Researcher: An arginine in a loop lends its positive charge to this site on the target, an IS110 family transposase from Streptococcaceae. The binder is a nanobody, numbered sequentially along its chain rather than by an antibody scheme.

Target: MKDALLIARKLRSDETPERYQNDERMNELKELTRYQNRLIQDRSKNKNLYVRLLDIVFPELHSVVGDLHNNYVYELLTQYPTPAKIKRARLSSLLNISYLTADKAKNIQEAAVLTIGNLHQL

Starting nanobody: EVQLVESGGGLVQPGRSLTLSCAASGFTVSGYALGWYRQAPGKQRELVAAINRAGTYYADSVKGRFTISRDNAKNSIYLQMNSLRPEDTALYYCARFEPGFSEDSEVWGQGTQVTVSS

The predicted pose of the binder on its target:
């Protein structure tokens, strides 16, 4: 009898109450997965462009921060988008950036002072 | 209105300790970077210590002697100053750090005087 087998599966699994919704939930999962994949691809393209632009504007930054894709680096560049602005910023203003340590802030400012990227802003 | 009120300054002998307090109102200290500046007569204002979500900062002249801390429940920051020297004599200010390029953009307290003298 199919009813007894279905009951045995339910007793073996905690997911039994949601059986009737499997098709709708599977379609929702497919749609979310496709959307997530599009966002991942768009993000990857933007991350590559960001690195190429930084190689022009502030080539020394990568070696100082280690990972250009840390959130504190994104926040830094959102508020201080050029080496000129970074070197003019006060240490206290840079420390307003979430998760930026003082040692990293100082190292980034030193790189901004010495950058060859400033030569392209004329 | 955003305000910072310093307290705990005074006259102390060299080698003694003092704790400064900074009570904040109008915002929560956990959401901001804050710190302590000091200004001695005839000198430029200097950043002494700071605290943000990533950690703490100390000027070289005070490392190992001063400790900044934050108490989110009291909405306050503190500066524990140990092994005080005459060179630490200054007006001490609490500040909330702001984006920008000028000290005038920061939120400042009125200051509390620390005098270290025999």
């Amino acid at each position: 009898m199919k009813d007894a087998l279905l009951i045995a599966r339910k007793l073996r699994s905690d997911e039994t109450p949601e059986r009737y919704q499997n098709d709708e939930r599977m379609n929702e999962l497919k749609e979310l997965t496709r959307y997530q994949n599009r966002l991942i691809q768009d993000r990857s393209k933007n991350k590559n462009l960001y690195v190429r632009l930084l190689d022009i504007v502030f080539p020394e930054l990568h070696s100082v921060v280690g990972d250009l894709h840390n959130n504190y680096v994104y926040e830094l560049l959102t508020q201080y988008p050029t080496p000129a602005k970074i070197k003019r910023a006060r240490l206290s203003s840079l420390l307003n950036i979430s998760y930026l340590t003082a040692d990293k802030a100082k190292n980034i400012q030193e790189a901004a002072v010495l950058t060859i990227g400033n030569l392209h802003q004329l | 209105e955003v305000q910072l009120v310093e307290s705990g300054g005074g006259l102390v002998q060299p080698g003694r300790s003092l704790t400064l307090s900074c009570a904040a109102s109008g915002f929560t200290v956990s959401g901001y970077a804050l710190g302590w500046y000091r200004q001695a007569p005839g000198k430029q204002r200097e950043l002494v210590a700071a605290i943000n979500r990533a950690g703490t900062y100390y000027a070289d002249s005070v490392k190992g002697r001063f400790t900044i801390s934050r108490d989110n429940a009291k909405n306050s920051i503190y500066l524990q100053m140990n092994s005080l020297r005459p060179e630490d004599t200054a007006l001490y200010y609490c500040a909330r750090f702001e984006p920008g390029f000028s000290e005038d953009s920061e939120v400042w307290g009125q200051g509390t005087q620390v005098t270290v003298s025999s």

Modeller: All structures and effects on binding here are computed rather than measured. The nanobody's CDR2 lies against the target around L95 and Y99, while its CDR3 reaches target Y80, R90 and S92. Each variant is compared with the template, the best nanobody so far.

Researcher: Binder F101, in CDR3, rests against target Y80, K85, R88 and A89. Gain, loss or no change from F101Y?

Modeller: No real change is predicted, so the template stays. Tyrosine meets the same residues, and its hydroxyl seems to add little.

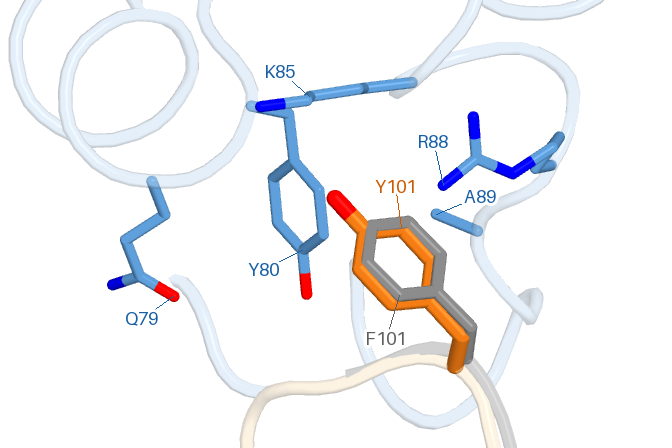
F101Y, with the old side chain gray, the new one orange, and target Q79, Y80, K85, R88 and A89 blue. In every panel, a dashed line is a polar contact in that particular model; the text follows the consensus of the predictions, so the two can differ.

Researcher: Binder F97, also in CDR3, touches target S92 and L95. Does F97L/F101Y improve complementarity at the interface?

Modeller: Yes, predicted binding improves, and this becomes the template. L97 meets target S92 and N96. Binder L47 now reaches target S92, and binder N52 and R53 gain hydrogen bonds to the target backbone at I97 and S98. Since F101Y alone is neutral, F97L probably drives the gain, perhaps because a smaller hydrophobic side chain lets CDR2 settle closer.

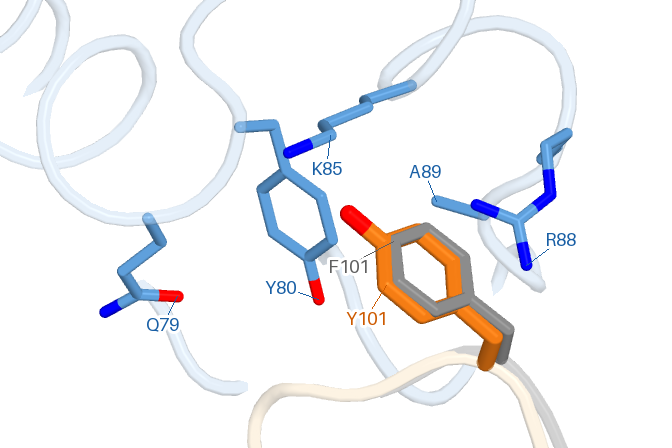
The F101Y mutation of F97L/F101Y, with target Y80, K85, R88 and A89.

Researcher: In CDR2, A54 shares a backbone hydrogen bond with target S98 and contacts target Y99, L100 and T101. Tell me whether A54V leaves binding better or worse than the template's.

Modeller: Worse, by prediction. Valine keeps target Y99 and T101 but loses L100 and the hydrogen bond. Its branched side chain may hold the backbones apart.

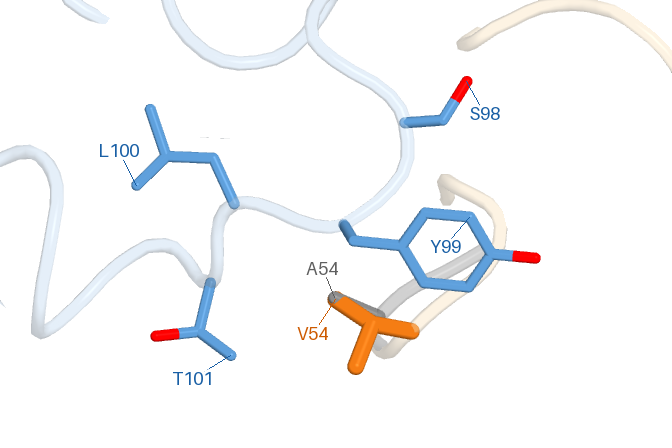
A54V beside target S98, Y99, L100 and T101.

Researcher: S102 in CDR3 only grazes target R90. Could S102Q boost affinity?

Modeller: No, predicted affinity stays about level, and the template keeps serine. Glutamine contacts target R88 and R90 and hydrogen-bonds to the backbone of R88 and A89. Other contacts come and go, with binder Y101 leaving target A89 and binder E103 no longer packing against R90, so the changes may cancel.

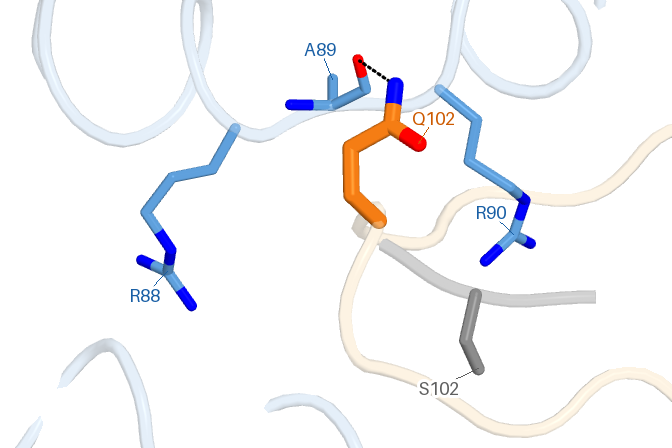
S102Q near target R88, A89 and R90, with the old binder laid onto the new pose.

Researcher: R53 in CDR2 lies along target S98 and Y99, hydrogen-bonding to both. Is R53I a gain, a loss or no change?

Modeller: A predicted loss. Isoleucine touches both residues but makes neither bond, and binder N52 and A54 also lose bonds to the target backbone. Hydrophobic contact apparently cannot replace this polar network.

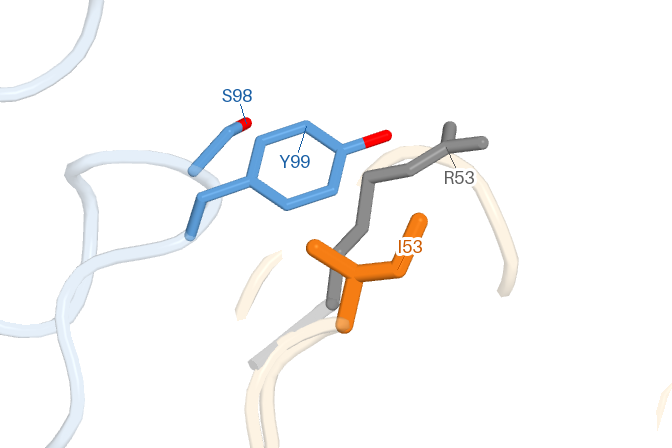
R53I beside target S98 and Y99.

Researcher: The template's Y101 sits against target Y80, K85, R88 and A89. Does Y101P improve the fit?

Modeller: No, modelled binding worsens greatly. Proline merely brushes target R90. The CDR3 backbone finds new hydrogen bonds to target R90 and N96, but CDR2 loses bonds to I97 and S98. Removing the aromatic ring and constraining the backbone probably shifts the wider interface.

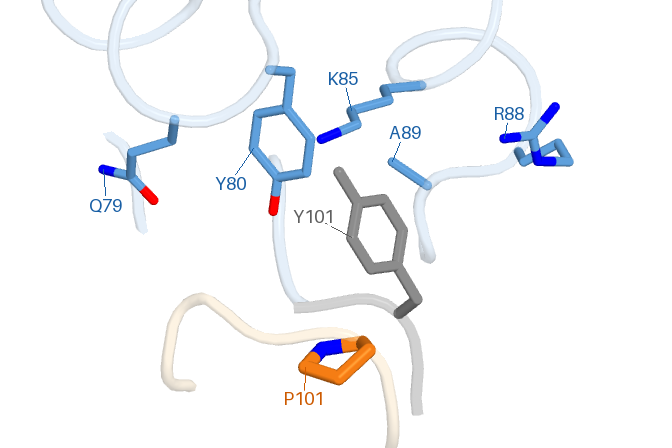
Y101P with target Y80, K85, R88 and A89.

Researcher: Tell me whether Y101R, replacing that same ring, leaves binding better or worse.

Modeller: Far worse in the prediction, which cannot place the nanobody reliably. There are no contacts to interpret, though a positive charge near target K85 and R88 is plausibly a poor substitute for the ring.

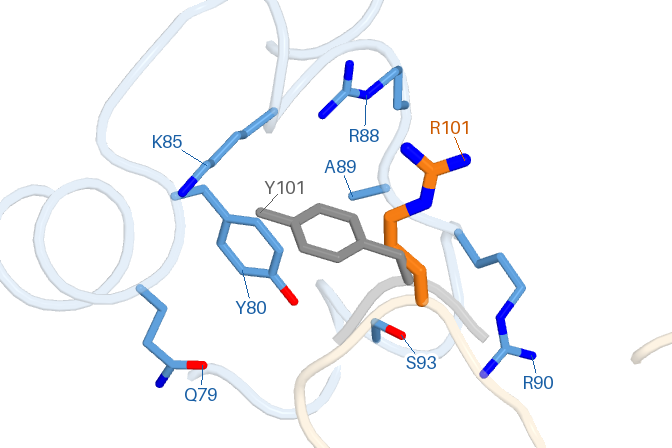
Y101R with target Y80, K85, R88, R90 and their neighbours.

Researcher: A50 in CDR2 makes only faint contact with target L95. Could A50L strengthen binding?

Modeller: No, it is expected to weaken binding sharply, and no dependable bound arrangement emerges. There may be no room for leucine: a faint contact need not mean an empty cavity.

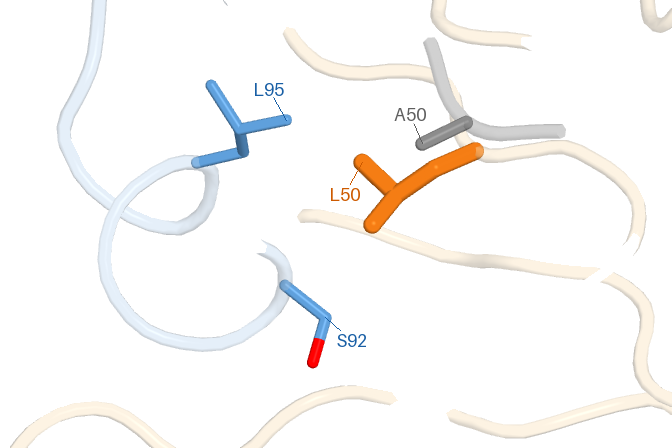
A50L near target S92 and L95.

Researcher: In CDR3, Y101 covers the target patch around Y80, and E103 forms a salt bridge with target R90. Gain, loss or no change from Y101N/E103G?

Modeller: A large predicted loss, with the binding geometry uncertain. The ring and the negative charge disappear together, so their shares of the damage cannot be separated.

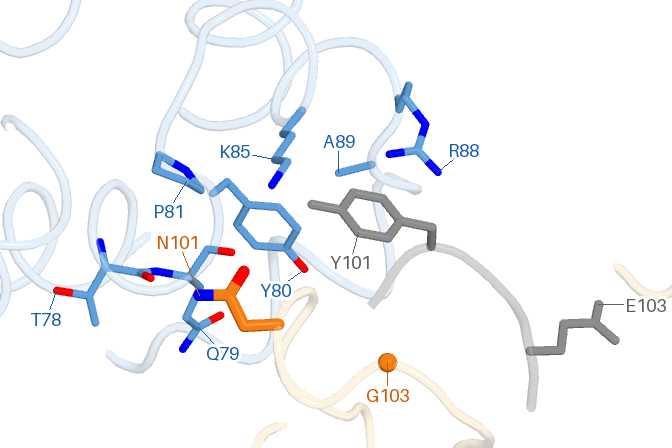
Y101N/E103G laid onto the earlier design's pose, with target Y80, K85, R88 and their neighbours.

Researcher: E106 in CDR3 also forms a salt bridge with target R90. Does E106D improve complementarity?

Modeller: No, computed binding worsens. Aspartate loses the bridge and only skims target S92, presumably because it is too short. Binder A33 and L97 also lose their packing against target N96, as does binder E103 against R90.

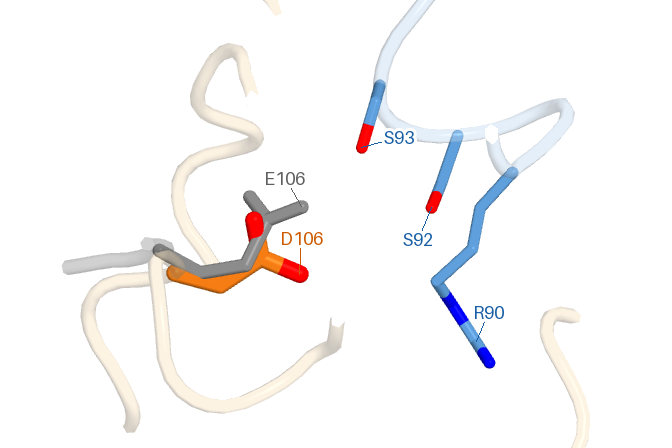
E106D with target R90, S92 and S93.

Researcher: Binder L97 contacts target S92 and N96, while binder S102 grazes target R90. Tell me whether L97D/S102D binds better or worse.

Modeller: Much worse, as modelled, with no trustworthy placement on the target. Burying a charge where leucine sits could be costly, even at a site rich in basic residues, but neither mutation is seen alone.

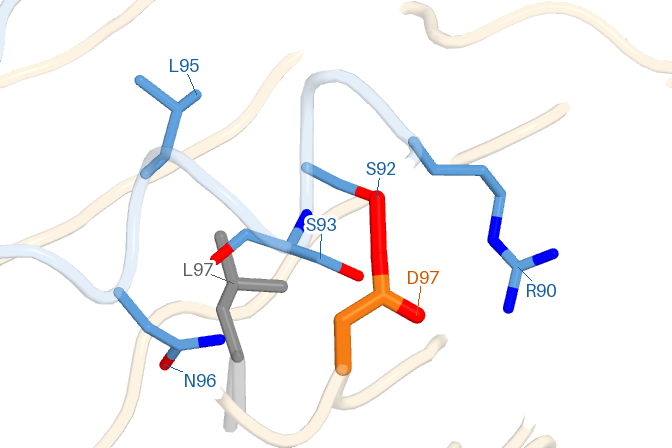
The L97D mutation of L97D/S102D, with target S92, L95, N96 and their neighbours.

Researcher: A33 in CDR1 rests against target N96. Could A33T raise affinity?

Modeller: No, predicted affinity falls steeply, and the nanobody finds no convincing position. Threonine's larger, branched side chain may crowd the target here.

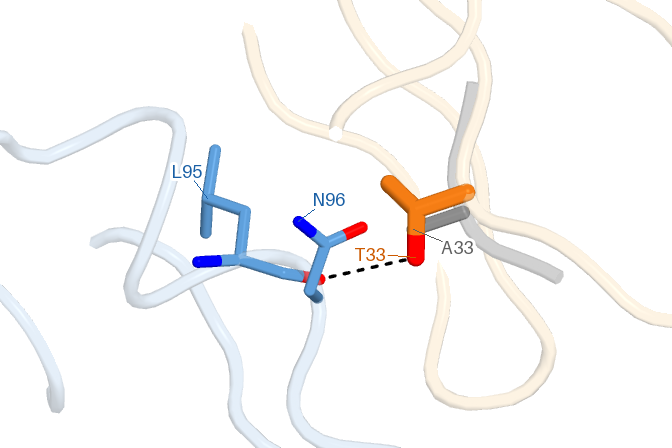
A33T beside target L95 and N96.

Researcher: For the same alanine against target N96, is A33G a gain, a loss or no change?

Modeller: A predicted gain, and A33G joins the template. Glycine hardly touches target L95 and N96, but binder N52 gains contact with target S98, and binder L97 with target L95. Together with the threonine result, this suggests that less bulk here lets other residues fit more closely.

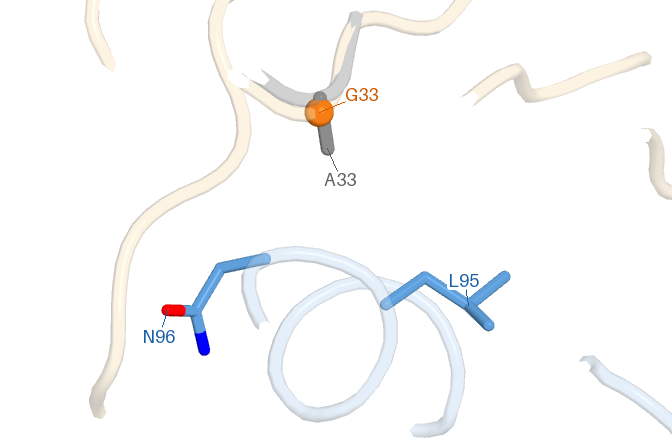
A33G beside target L95 and N96.

Researcher: In this template, binder E106 only brushes target S92 and S93. Does E106H make the interface more complementary?

Modeller: Yes, modelled binding improves, and the mutation is carried forward. Histidine lies against both serines and hydrogen-bonds to S92. A polar ring seems to suit these small polar residues enough to outweigh losing binder G100's bond to target S93 and binder Y101's contact with target A89.

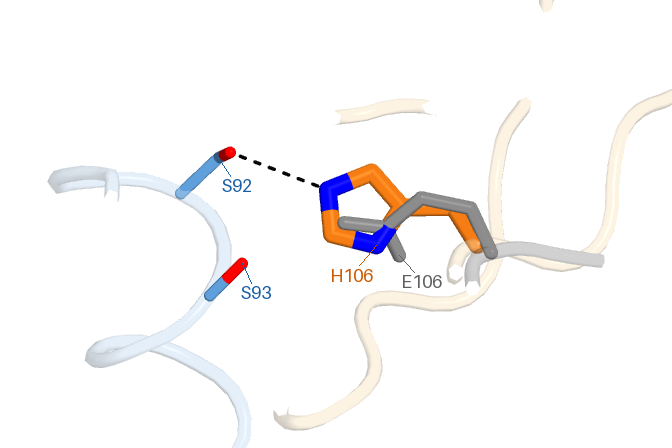
E106H beside target S92 and S93.

Researcher: Binder Y101 now contacts target Y80, K85 and R88. Tell me whether Y101T leaves binding better or worse.

Modeller: Worse, by prediction. Threonine holds no consistent contact with the target, probably for lack of reach. A new hydrogen bond from binder E103 to target S92 does not appear to compensate.

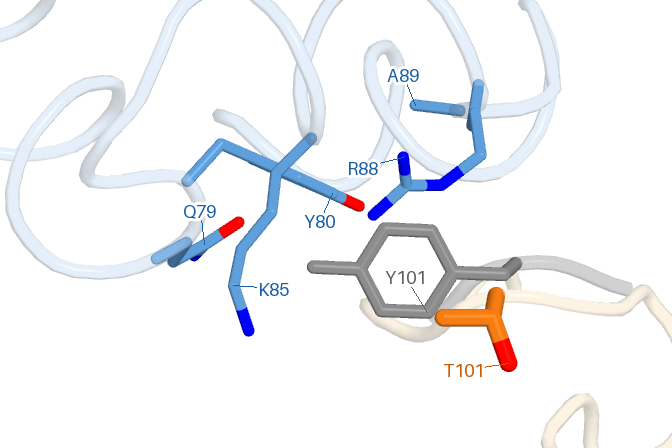
Y101T with target Y80, K85, R88 and their neighbours.

Researcher: The backbone of G100 in CDR3 hydrogen-bonds to target Y80. Could G100N boost binding?

Modeller: No, it is expected to reduce binding. The backbone keeps that bond and adds one to target S93, while binder E103 gains a bond to target S92 and binder H106 loses its packing there. These contacts do not clearly explain the result; the loop may need glycine's flexibility.

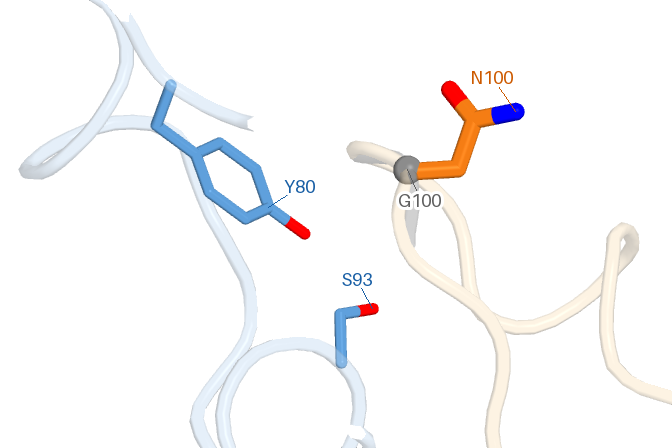
G100N with target Y80 and S93.

Researcher: Back at binder Y101, against target Y80, K85 and R88: gain, loss or no change from Y101V?

Modeller: A computed loss. Valine reaches only R88. Binder G100 and E103 gain hydrogen bonds to the target, but binder H106 stops packing against target S92. A small hydrophobic group apparently cannot span the patch as a ring does.

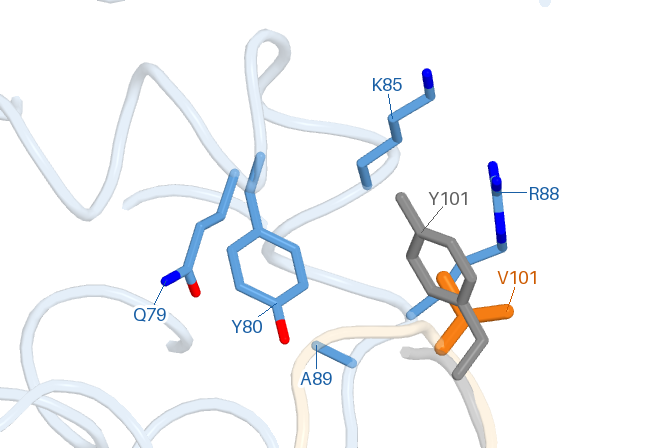
Y101V with target Y80, K85, R88 and their neighbours.

Researcher: P99 in CDR3 touches target Q79 and N96, and binder E103 lies against target R90 in a salt bridge. Does P99Y/E103Q improve the fit?

Modeller: No, predicted binding worsens. The new tyrosine hydrogen-bonds to target E75 and contacts target Q79, Y80, N96 and I97, and the binder backbone gains bonds to N96. However, glutamine scarcely reaches R90, and binder N52 loses contact with target S98. The missing salt bridge may outweigh the additions, or proline's rigidity may matter; the pair cannot tell us which.

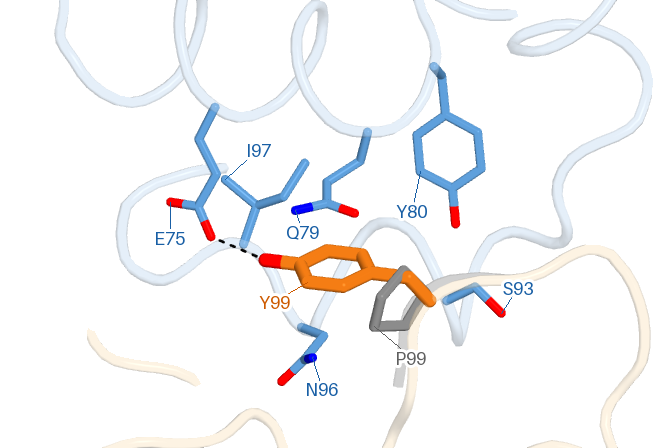
The P99Y mutation of P99Y/E103Q, with target E75, Q79, Y80, N96 and I97.

Researcher: Which design is best overall?

Modeller: A33G/F97L/F101Y/E106H, which is predicted to bind far better than the starting nanobody and has a confidently modelled interface.

Its sequence is: EVQLVESGGGLVQPGRSLTLSCAASGFTVSGYGLGWYRQAPGKQRELVAAINRAGTYYADSVKGRFTISRDNAKNSIYLQMNSLRPEDTALYYCARLEPGYSEDSHVWGQGTQVTVSS

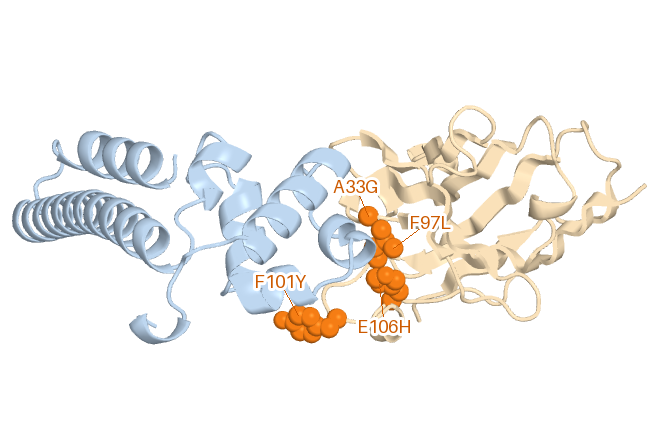
The whole final complex, with the target pale blue, the binder pale orange and the side chains that differ from the start as orange spheres.

Researcher: What does this target want from a binder?

Modeller: The predictions favor an aromatic ring at binder position 101, spread across target Y80, K85 and R88, with phenylalanine and tyrosine about equal. Around target S92 to N96, they favor leucine at binder 97, histidine at 106 and glycine at 33, with framework Y37 and L47 also meeting S92. In CDR2, N52, R53 and A54 hydrogen-bond to the target backbone between L95 and L100, and binder Y57 adds packing nearby. The best design also keeps G100, P99 and the E103 salt bridge to target R90, though the evidence for the last two comes only from paired mutations.

The predictions argue against extra bulk at binder 33, 50 and 54, isoleucine at 53, aspartate at 106, and non-aromatic replacements at 101. Added contacts alone do not ensure a predicted gain, and at positions 33 and 97 the smaller side chain appears to serve the rest of the interface better.